Target sequence, the bacterial protein YozG: MHIQVNLDALLLERHMTLTELAAAVDITIANLSILKTGKARAIRFSTLAKLCAALECQPGDILQYVQ

Starting antibody Fv sequence: VH: QVQLVQSGAEVKKPGSSVKVSCKASGGSFSDTALSWVRQAPGQGLEWMGWIHPFLDKTNYAQKFQGRVIITADESSNTAYMELNSLKSEDTAVYYCAKHGWDPNASGRHNKPIALVIWGQGTMVTVSS VL: DIVLTQTPLSLPVSLGDQASISCRSSQSLDHGGASTYLHWYLQKPGQSPKLLIYKVSNRYSGVPDRFSGSGSGTDFTLKISRVEAEDLGVYFCSQIGILKGATFGAGTKLELK

The predicted pose of the binder on its target:
């Protein structure tokens, strides 16, 4: 059981690259890649808010609890 | 529902600049991008650029790069478009329009849609 | 740059007619099953444009079901099954994505014969 990070599907649906998203939210591609691959241990609420704005989604579209 | 109200018509001389305002009310200003689109008399629509106030990011059409400046003031919920070095071919109605959400979308999954809310337009006339 | 070509540029109709407007993109707007950000607007004389159809075939809130959109790749169509007086004006197709640039077609004027 873990928190699954669903960035790949959102990026595809939005026709957006990881590089474009990183630039839009002012975080490094490396840090965004750690999040995308499910290896991040934490996410700041400010980062989550920027991701939601850039992807036009809600936090629950990015983060899902998987049993 | 957000509403967009623009500043009044302007008459300008070639070589000068114009700054058009677009004030948002009755809804969120900062949550989605706001675009500027112009329409010359009898012509189609031409996208100029957008600003995303929350992300503090802009994107300009190549044709206007270097001549257009789009800014936002979150304290007044107002976006601005400044066009420099005006020419007679810049005579047009200038619209602000906001990226929006389908109001019929339900649940946690907003459905992104393009320019939904449009201002009333601002006529800018450039003549000698 | 994406160019959108609308045909016809002028479409004379009688009320009650079916009308069909074409929009052709210079590049495919498909991305392997991802959403296609091709939209349709109506601009009535003296008014701002209003959204009719978003993402090819989705009617915006309050748009009558006599309006339908279809297409894929480079070819897109707006249909009006029975034209009413309130439908007269200029129709624009548009390609507008999230945090992307935008393009509009030149417009199709729907007018009475």

The site lay mainly on YozG's helices and adjoining loops, from Leu12 to Asp26 and from Ala49 to Gln58. Below, antibody residues carry HC (heavy chain) or LC (light chain) and are numbered sequentially along each chain, while unprefixed residues belong to the target. At the start, CDR-H2 rested on Ala49, Lys50, Ala53 and Ala54 and reached Asp26. CDR-H3 met Arg14, Glu56 and Asp61, and the LC loops gathered around Glu13 and His15. All structures and outcomes here were computed predictions, untested by experiment.

With HC Leu55→Asp + HC Arg108→Asn, the binder was expected to bind far less tightly than the starting baseline. HC Leu55 had nestled against Lys50, Ala53 and Ala54, whereas HC Arg108 only grazed Asp61. The candidate could not be placed reliably, perhaps because a carboxylate was a poor partner for alanine methyl groups.

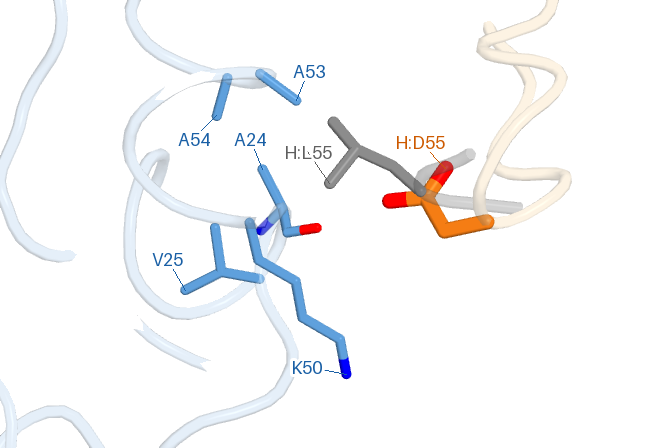
HC Leu55→Asp overlaid on the baseline pose, with the old side chain gray, the new one orange and target residues, including Lys50, Ala53 and Ala54, blue. Each close-up shows one of several predicted models, with close polar atoms joined by dashes; some don't hold up in repeat predictions, and the text doesn't count them.

For predicted binding, HC Leu55→Asn + LC Tyr37→Asp was highly detrimental. No dependable pose emerged. Asparagine put a polar amide where leucine had packed, and aspartate replaced a hydrogen bond to the Glu13 backbone with a charge that Glu13 could repel. Either might have been responsible.

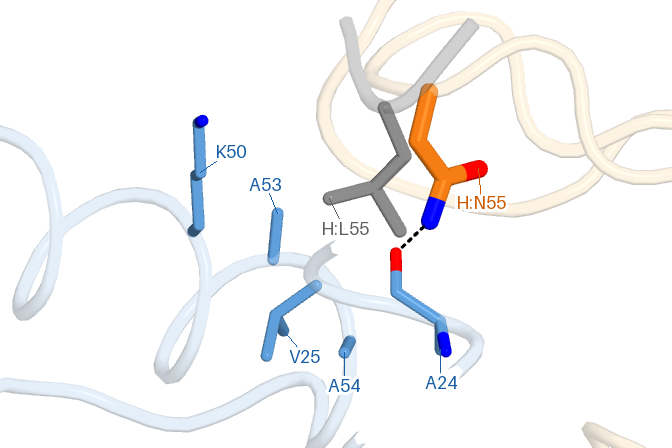
HC Leu55→Asn beside Ala24, Val25, Lys50, Ala53 and Ala54.

According to the prediction, the LC Ala34→Tyr + LC Lys100→Tyr candidate bound worse than the baseline. LC Tyr100 kept the hydrogen bond to the His15 backbone but gave up lysine's salt bridge with Glu20, a plausible cost. LC Tyr34 touched Ala9 and Glu13, where alanine had fitted against Leu12, Glu13 and His15.

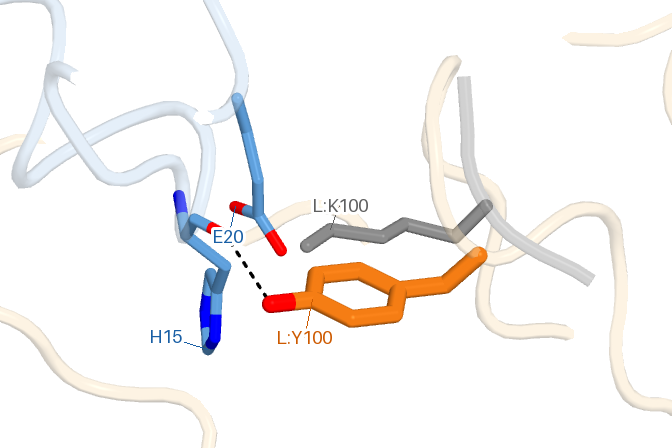
LC Lys100→Tyr with His15 and Glu20.

Had HC Phe54→Glu + HC Arg108→His been adopted, the target would have been held far more weakly, by the prediction. The HC Phe54 ring had covered Ala49, Lys50 and Ala53. The new complex was too uncertain to read, but losing that nonpolar cover seemed a likelier cause than altering the marginal HC Arg108.

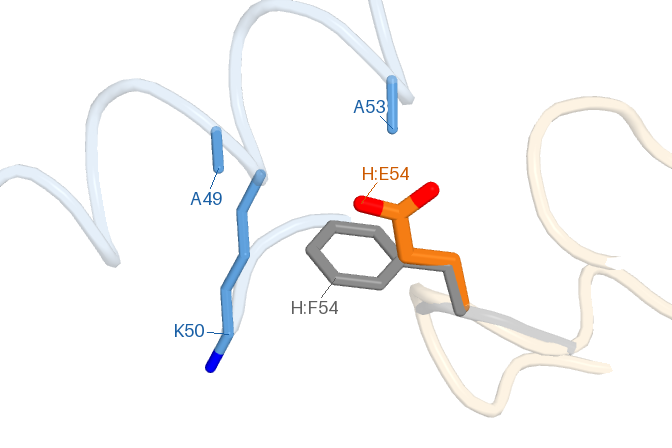
HC Phe54→Glu overlaid on the baseline pose, near Ala49, Lys50 and Ala53.

HC Arg108→Lys + HC Pro112→Leu amounted to a large upgrade to predicted binding and became the baseline. Neither new side chain touched the target consistently, although the proline had lain against Arg14 and Glu56. Instead, HC Thr32, HC His99 and HC Ile113 gained contact with Glu56. The loop may have settled differently, but neither mutation could be credited alone.

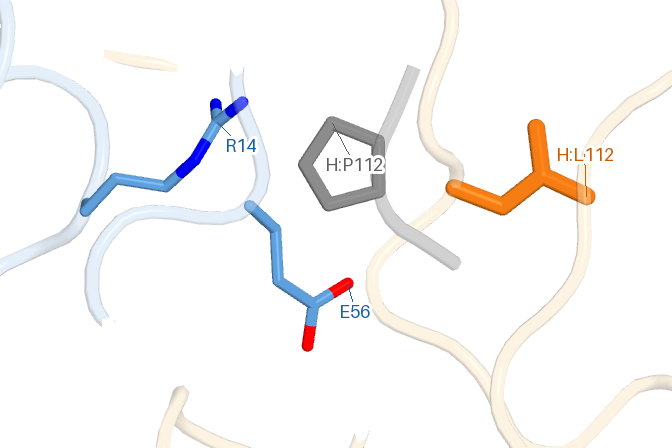
HC Pro112→Leu with Arg14 and Glu56.

With HC Asp31→Pro + HC Lys57→Pro, binding was expected to be much weaker. HC position 31 brushed Ala53 either way. HC Lys57 had hydrogen-bonded to the Ala23 backbone, leaned on Ala24 and formed a salt bridge with Asp26. Proline did none of this, and may also have strained the loop.

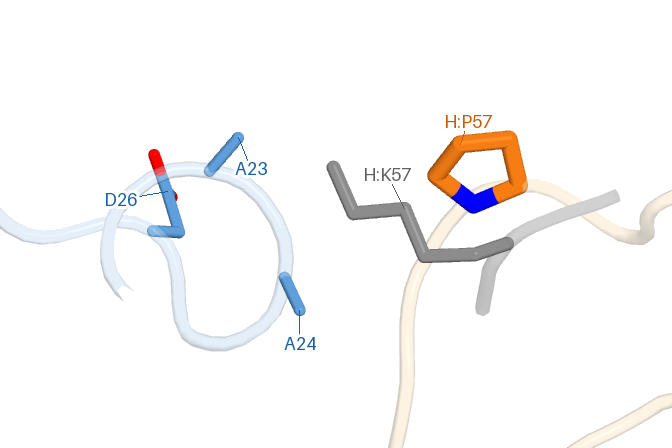
HC Lys57→Pro near Ala23, Ala24 and Asp26.

For modelled binding, HC Phe54→Ile + LC Ile98→Phe was detrimental. HC Ile54 kept Lys50 and Ala53 but no longer reached Ala49. LC Ile98 had fitted among Arg14, Met16, Leu55 and Glu56, of which phenylalanine retained only Arg14. Both mutations preserved hydrophobicity, suggesting that shape mattered too.

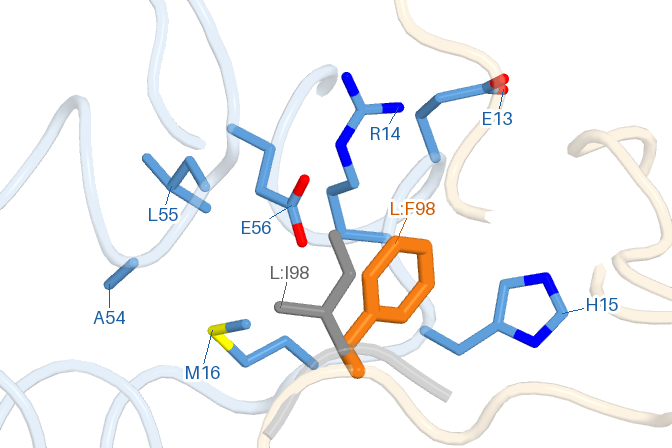
LC Ile98→Phe among Arg14, Met16, Leu55 and Glu56.

The prediction had the HC Lys57→His + LC Ser35→Trp candidate binding far worse than the baseline. HC His57 still touched Ala24 but lost the bonds to Ala23 and Asp26, probably being too short and mostly uncharged. LC Trp35 added packing against Glu13 but dropped serine's backbone hydrogen bond to it.

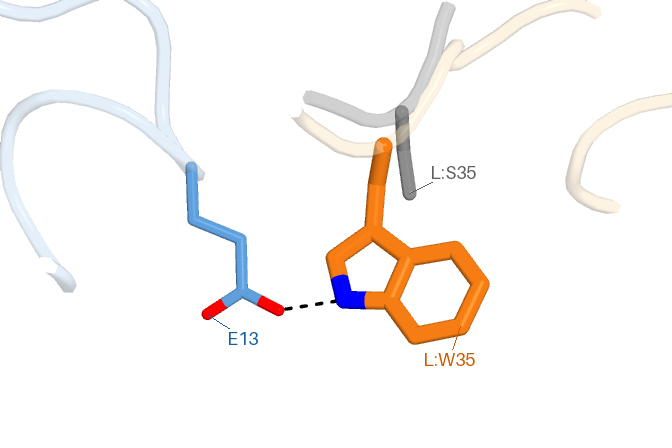
LC Ser35→Trp next to Glu13.

Adopting HC Asp31→Leu + LC His31→Ser would have weakened the predicted hold on the target. HC Leu31 skimmed Ala53 just as aspartate had. LC His31 had spanned Leu12 and His15, and the smaller serine reached only His15, which may explain part of the decline.

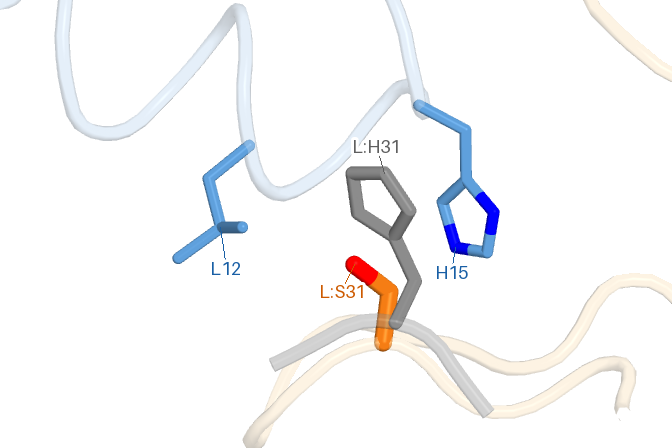
LC His31→Ser with Leu12 and His15.

HC His99→Asn + LC Ile98→Glu was a large downgrade to computed binding. HC Asn99 preserved histidine's hydrogen bond to Glu56 but not its packing. LC Glu98 kept most of isoleucine's neighbours, losing Leu55, yet brought a negative charge close to Glu56, so repulsion was a likely contributor.

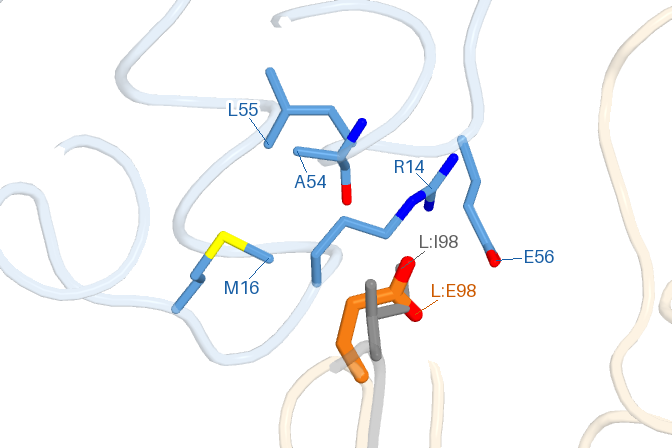
LC Ile98→Glu among Arg14, Met16, Leu55 and Glu56.

With HC Leu55→Glu + LC Tyr37→Trp, the binder was expected to bind much less tightly. In this baseline, LC Tyr37 hydrogen-bonded to Glu13 and Arg14 and rested on His15. Tryptophan lacked its hydroxyl, and glutamate put charge at the alanine patch. Both were plausible causes, but there was no trustworthy pose to inspect.

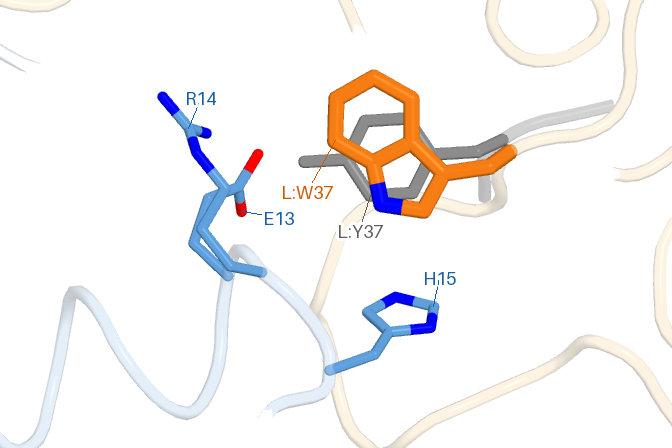
LC Tyr37→Trp overlaid on the baseline pose, beside Glu13, Arg14 and His15.

For predicted binding, HC Leu55→Ala + LC Tyr37→His was severely detrimental. The binder's placement was again unresolved. Alanine was presumably too small to fill leucine's space by Lys50, Ala53 and Ala54, and histidine too short to reproduce tyrosine's hydrogen bonds, though the effects could not be separated.

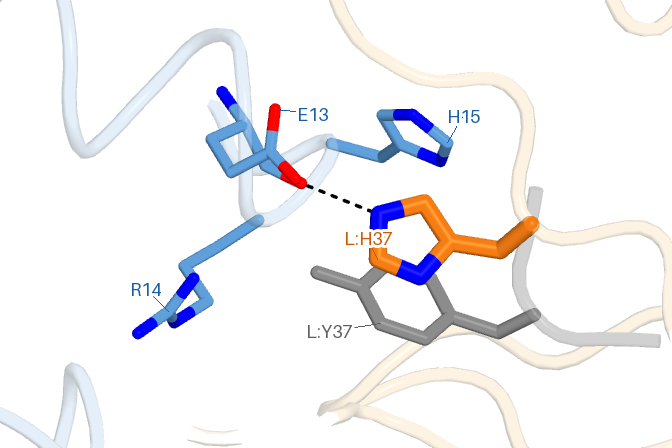
LC Tyr37→His with Glu13, Arg14 and His15.

According to the prediction, the HC His99→Arg + HC Gly107→Ala candidate bound better, and it became the baseline. Arginine replaced histidine's hydrogen bond and packing at Glu56 with a salt bridge, a reasonable source of the gain. HC Leu112 also took over contact with Glu56 from HC Ile113. HC position 107 made no lasting contact before or after, although alanine might have stiffened the loop.

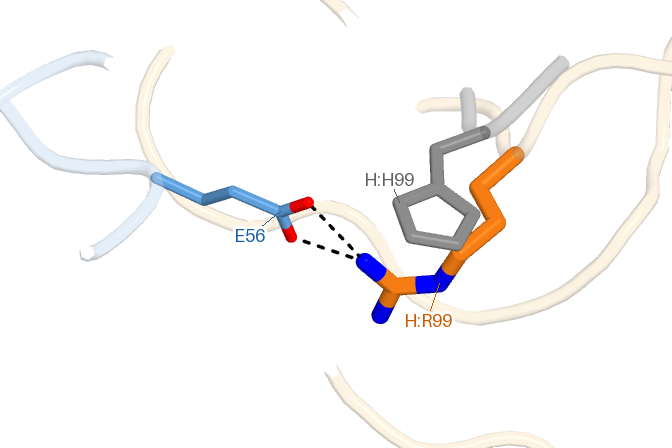
HC His99→Arg with Glu56.

Had HC Arg99→His + LC His31→Ser been adopted, the modelled hold on the target would have been far weaker. The Glu56 salt bridge reverted to a hydrogen bond and packing, while LC Ser31 scarcely reached Leu12 or His15. Both losses agreed with the earlier candidates at these positions.

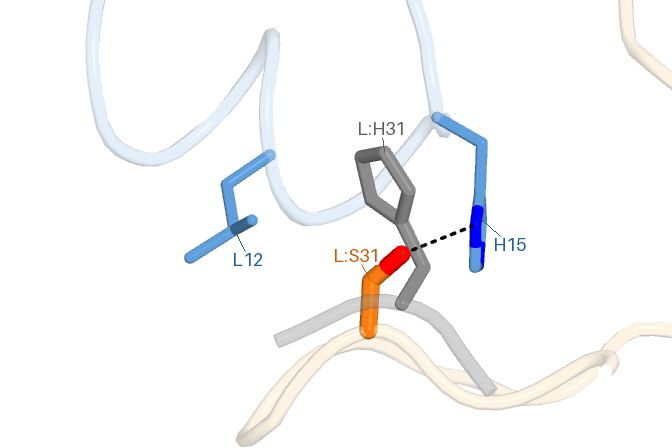
LC His31→Ser beside Leu12 and His15.

HC Leu112→Pro + HC Ile113→Leu was roughly neutral for predicted binding, and the baseline stayed. HC position 112 let go of Glu56, while the previously disengaged HC position 113 settled against Arg14 and Glu56. One neighbour apparently compensated for the other.

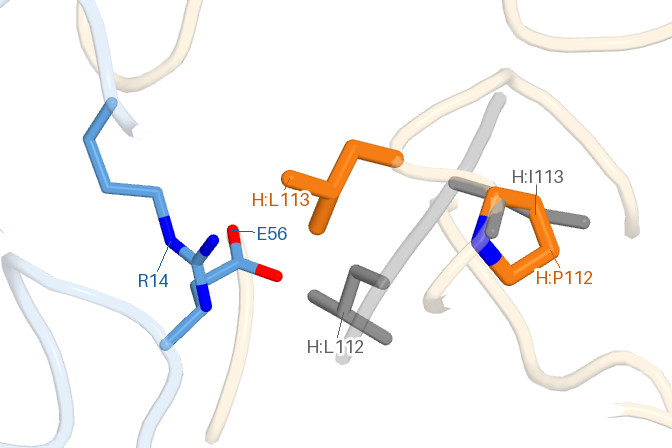
HC Leu112→Pro + HC Ile113→Leu near Arg14 and Glu56.

With HC Asn110→Gly + LC Ala34→Arg, the binder was expected to bind less tightly. LC Ala34 had sat against Leu12 and Glu13, whereas arginine only grazed Glu13 and formed no salt bridge. HC Asn110 had made just glancing contacts, so any cost of glycine may have come from added flexibility.

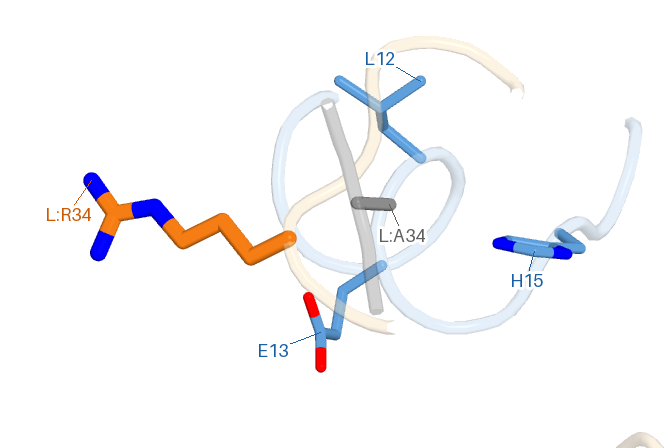
LC Ala34→Arg with Leu12, Glu13 and His15.

The best design overall carried HC His99→Arg + HC Gly107→Ala + HC Arg108→Lys + HC Pro112→Leu. It was predicted to bind far better than the start, through a confidently modelled interface.

Its sequence: VH: QVQLVQSGAEVKKPGSSVKVSCKASGGSFSDTALSWVRQAPGQGLEWMGWIHPFLDKTNYAQKFQGRVIITADESSNTAYMELNSLKSEDTAVYYCAKRGWDPNASAKHNKLIALVIWGQGTMVTVSS VL: DIVLTQTPLSLPVSLGDQASISCRSSQSLDHGGASTYLHWYLQKPGQSPKLLIYKVSNRYSGVPDRFSGSGSGTDFTLKISRVEAEDLGVYFCSQIGILKGATFGAGTKLELK

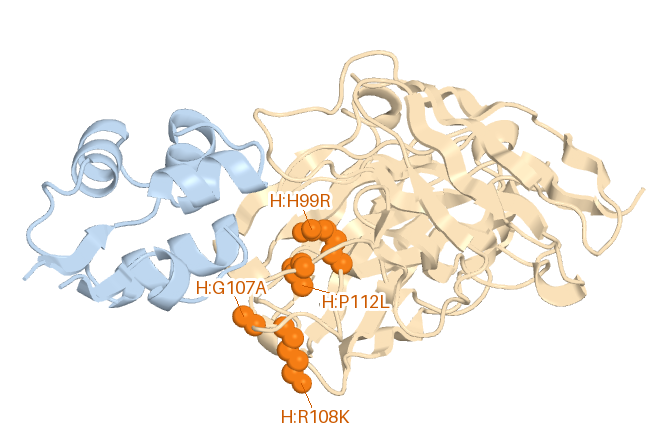
The whole final complex, with YozG pale blue, the binder pale orange and side chains that differ from the start as orange spheres.

Taken together, the predictions favored substantial hydrophobic side chains, HC Phe54 and HC Leu55, over the patch of Ala49, Lys50, Ala53 and Ala54. They also favored long, positively charged partners for three target acids: HC Lys57 for Asp26, HC Arg99 for Glu56 and LC Lys100 for Glu20. Along Leu12 to Met16, the preferred set was the rings of LC His31 and LC Tyr37, the small LC Ala34 and LC Ser35, and the branched LC Ile98. CDR-H3 offered the most room for change, even at residues with little direct contact.

Because mutations came in pairs, these assignments remained inferences. Within that limit, the predictions argued against polar or undersized residues on the alanine patch, negative charge near Glu56 or Glu13, extra bulk at the LC contacts, and giving up any of the salt bridges.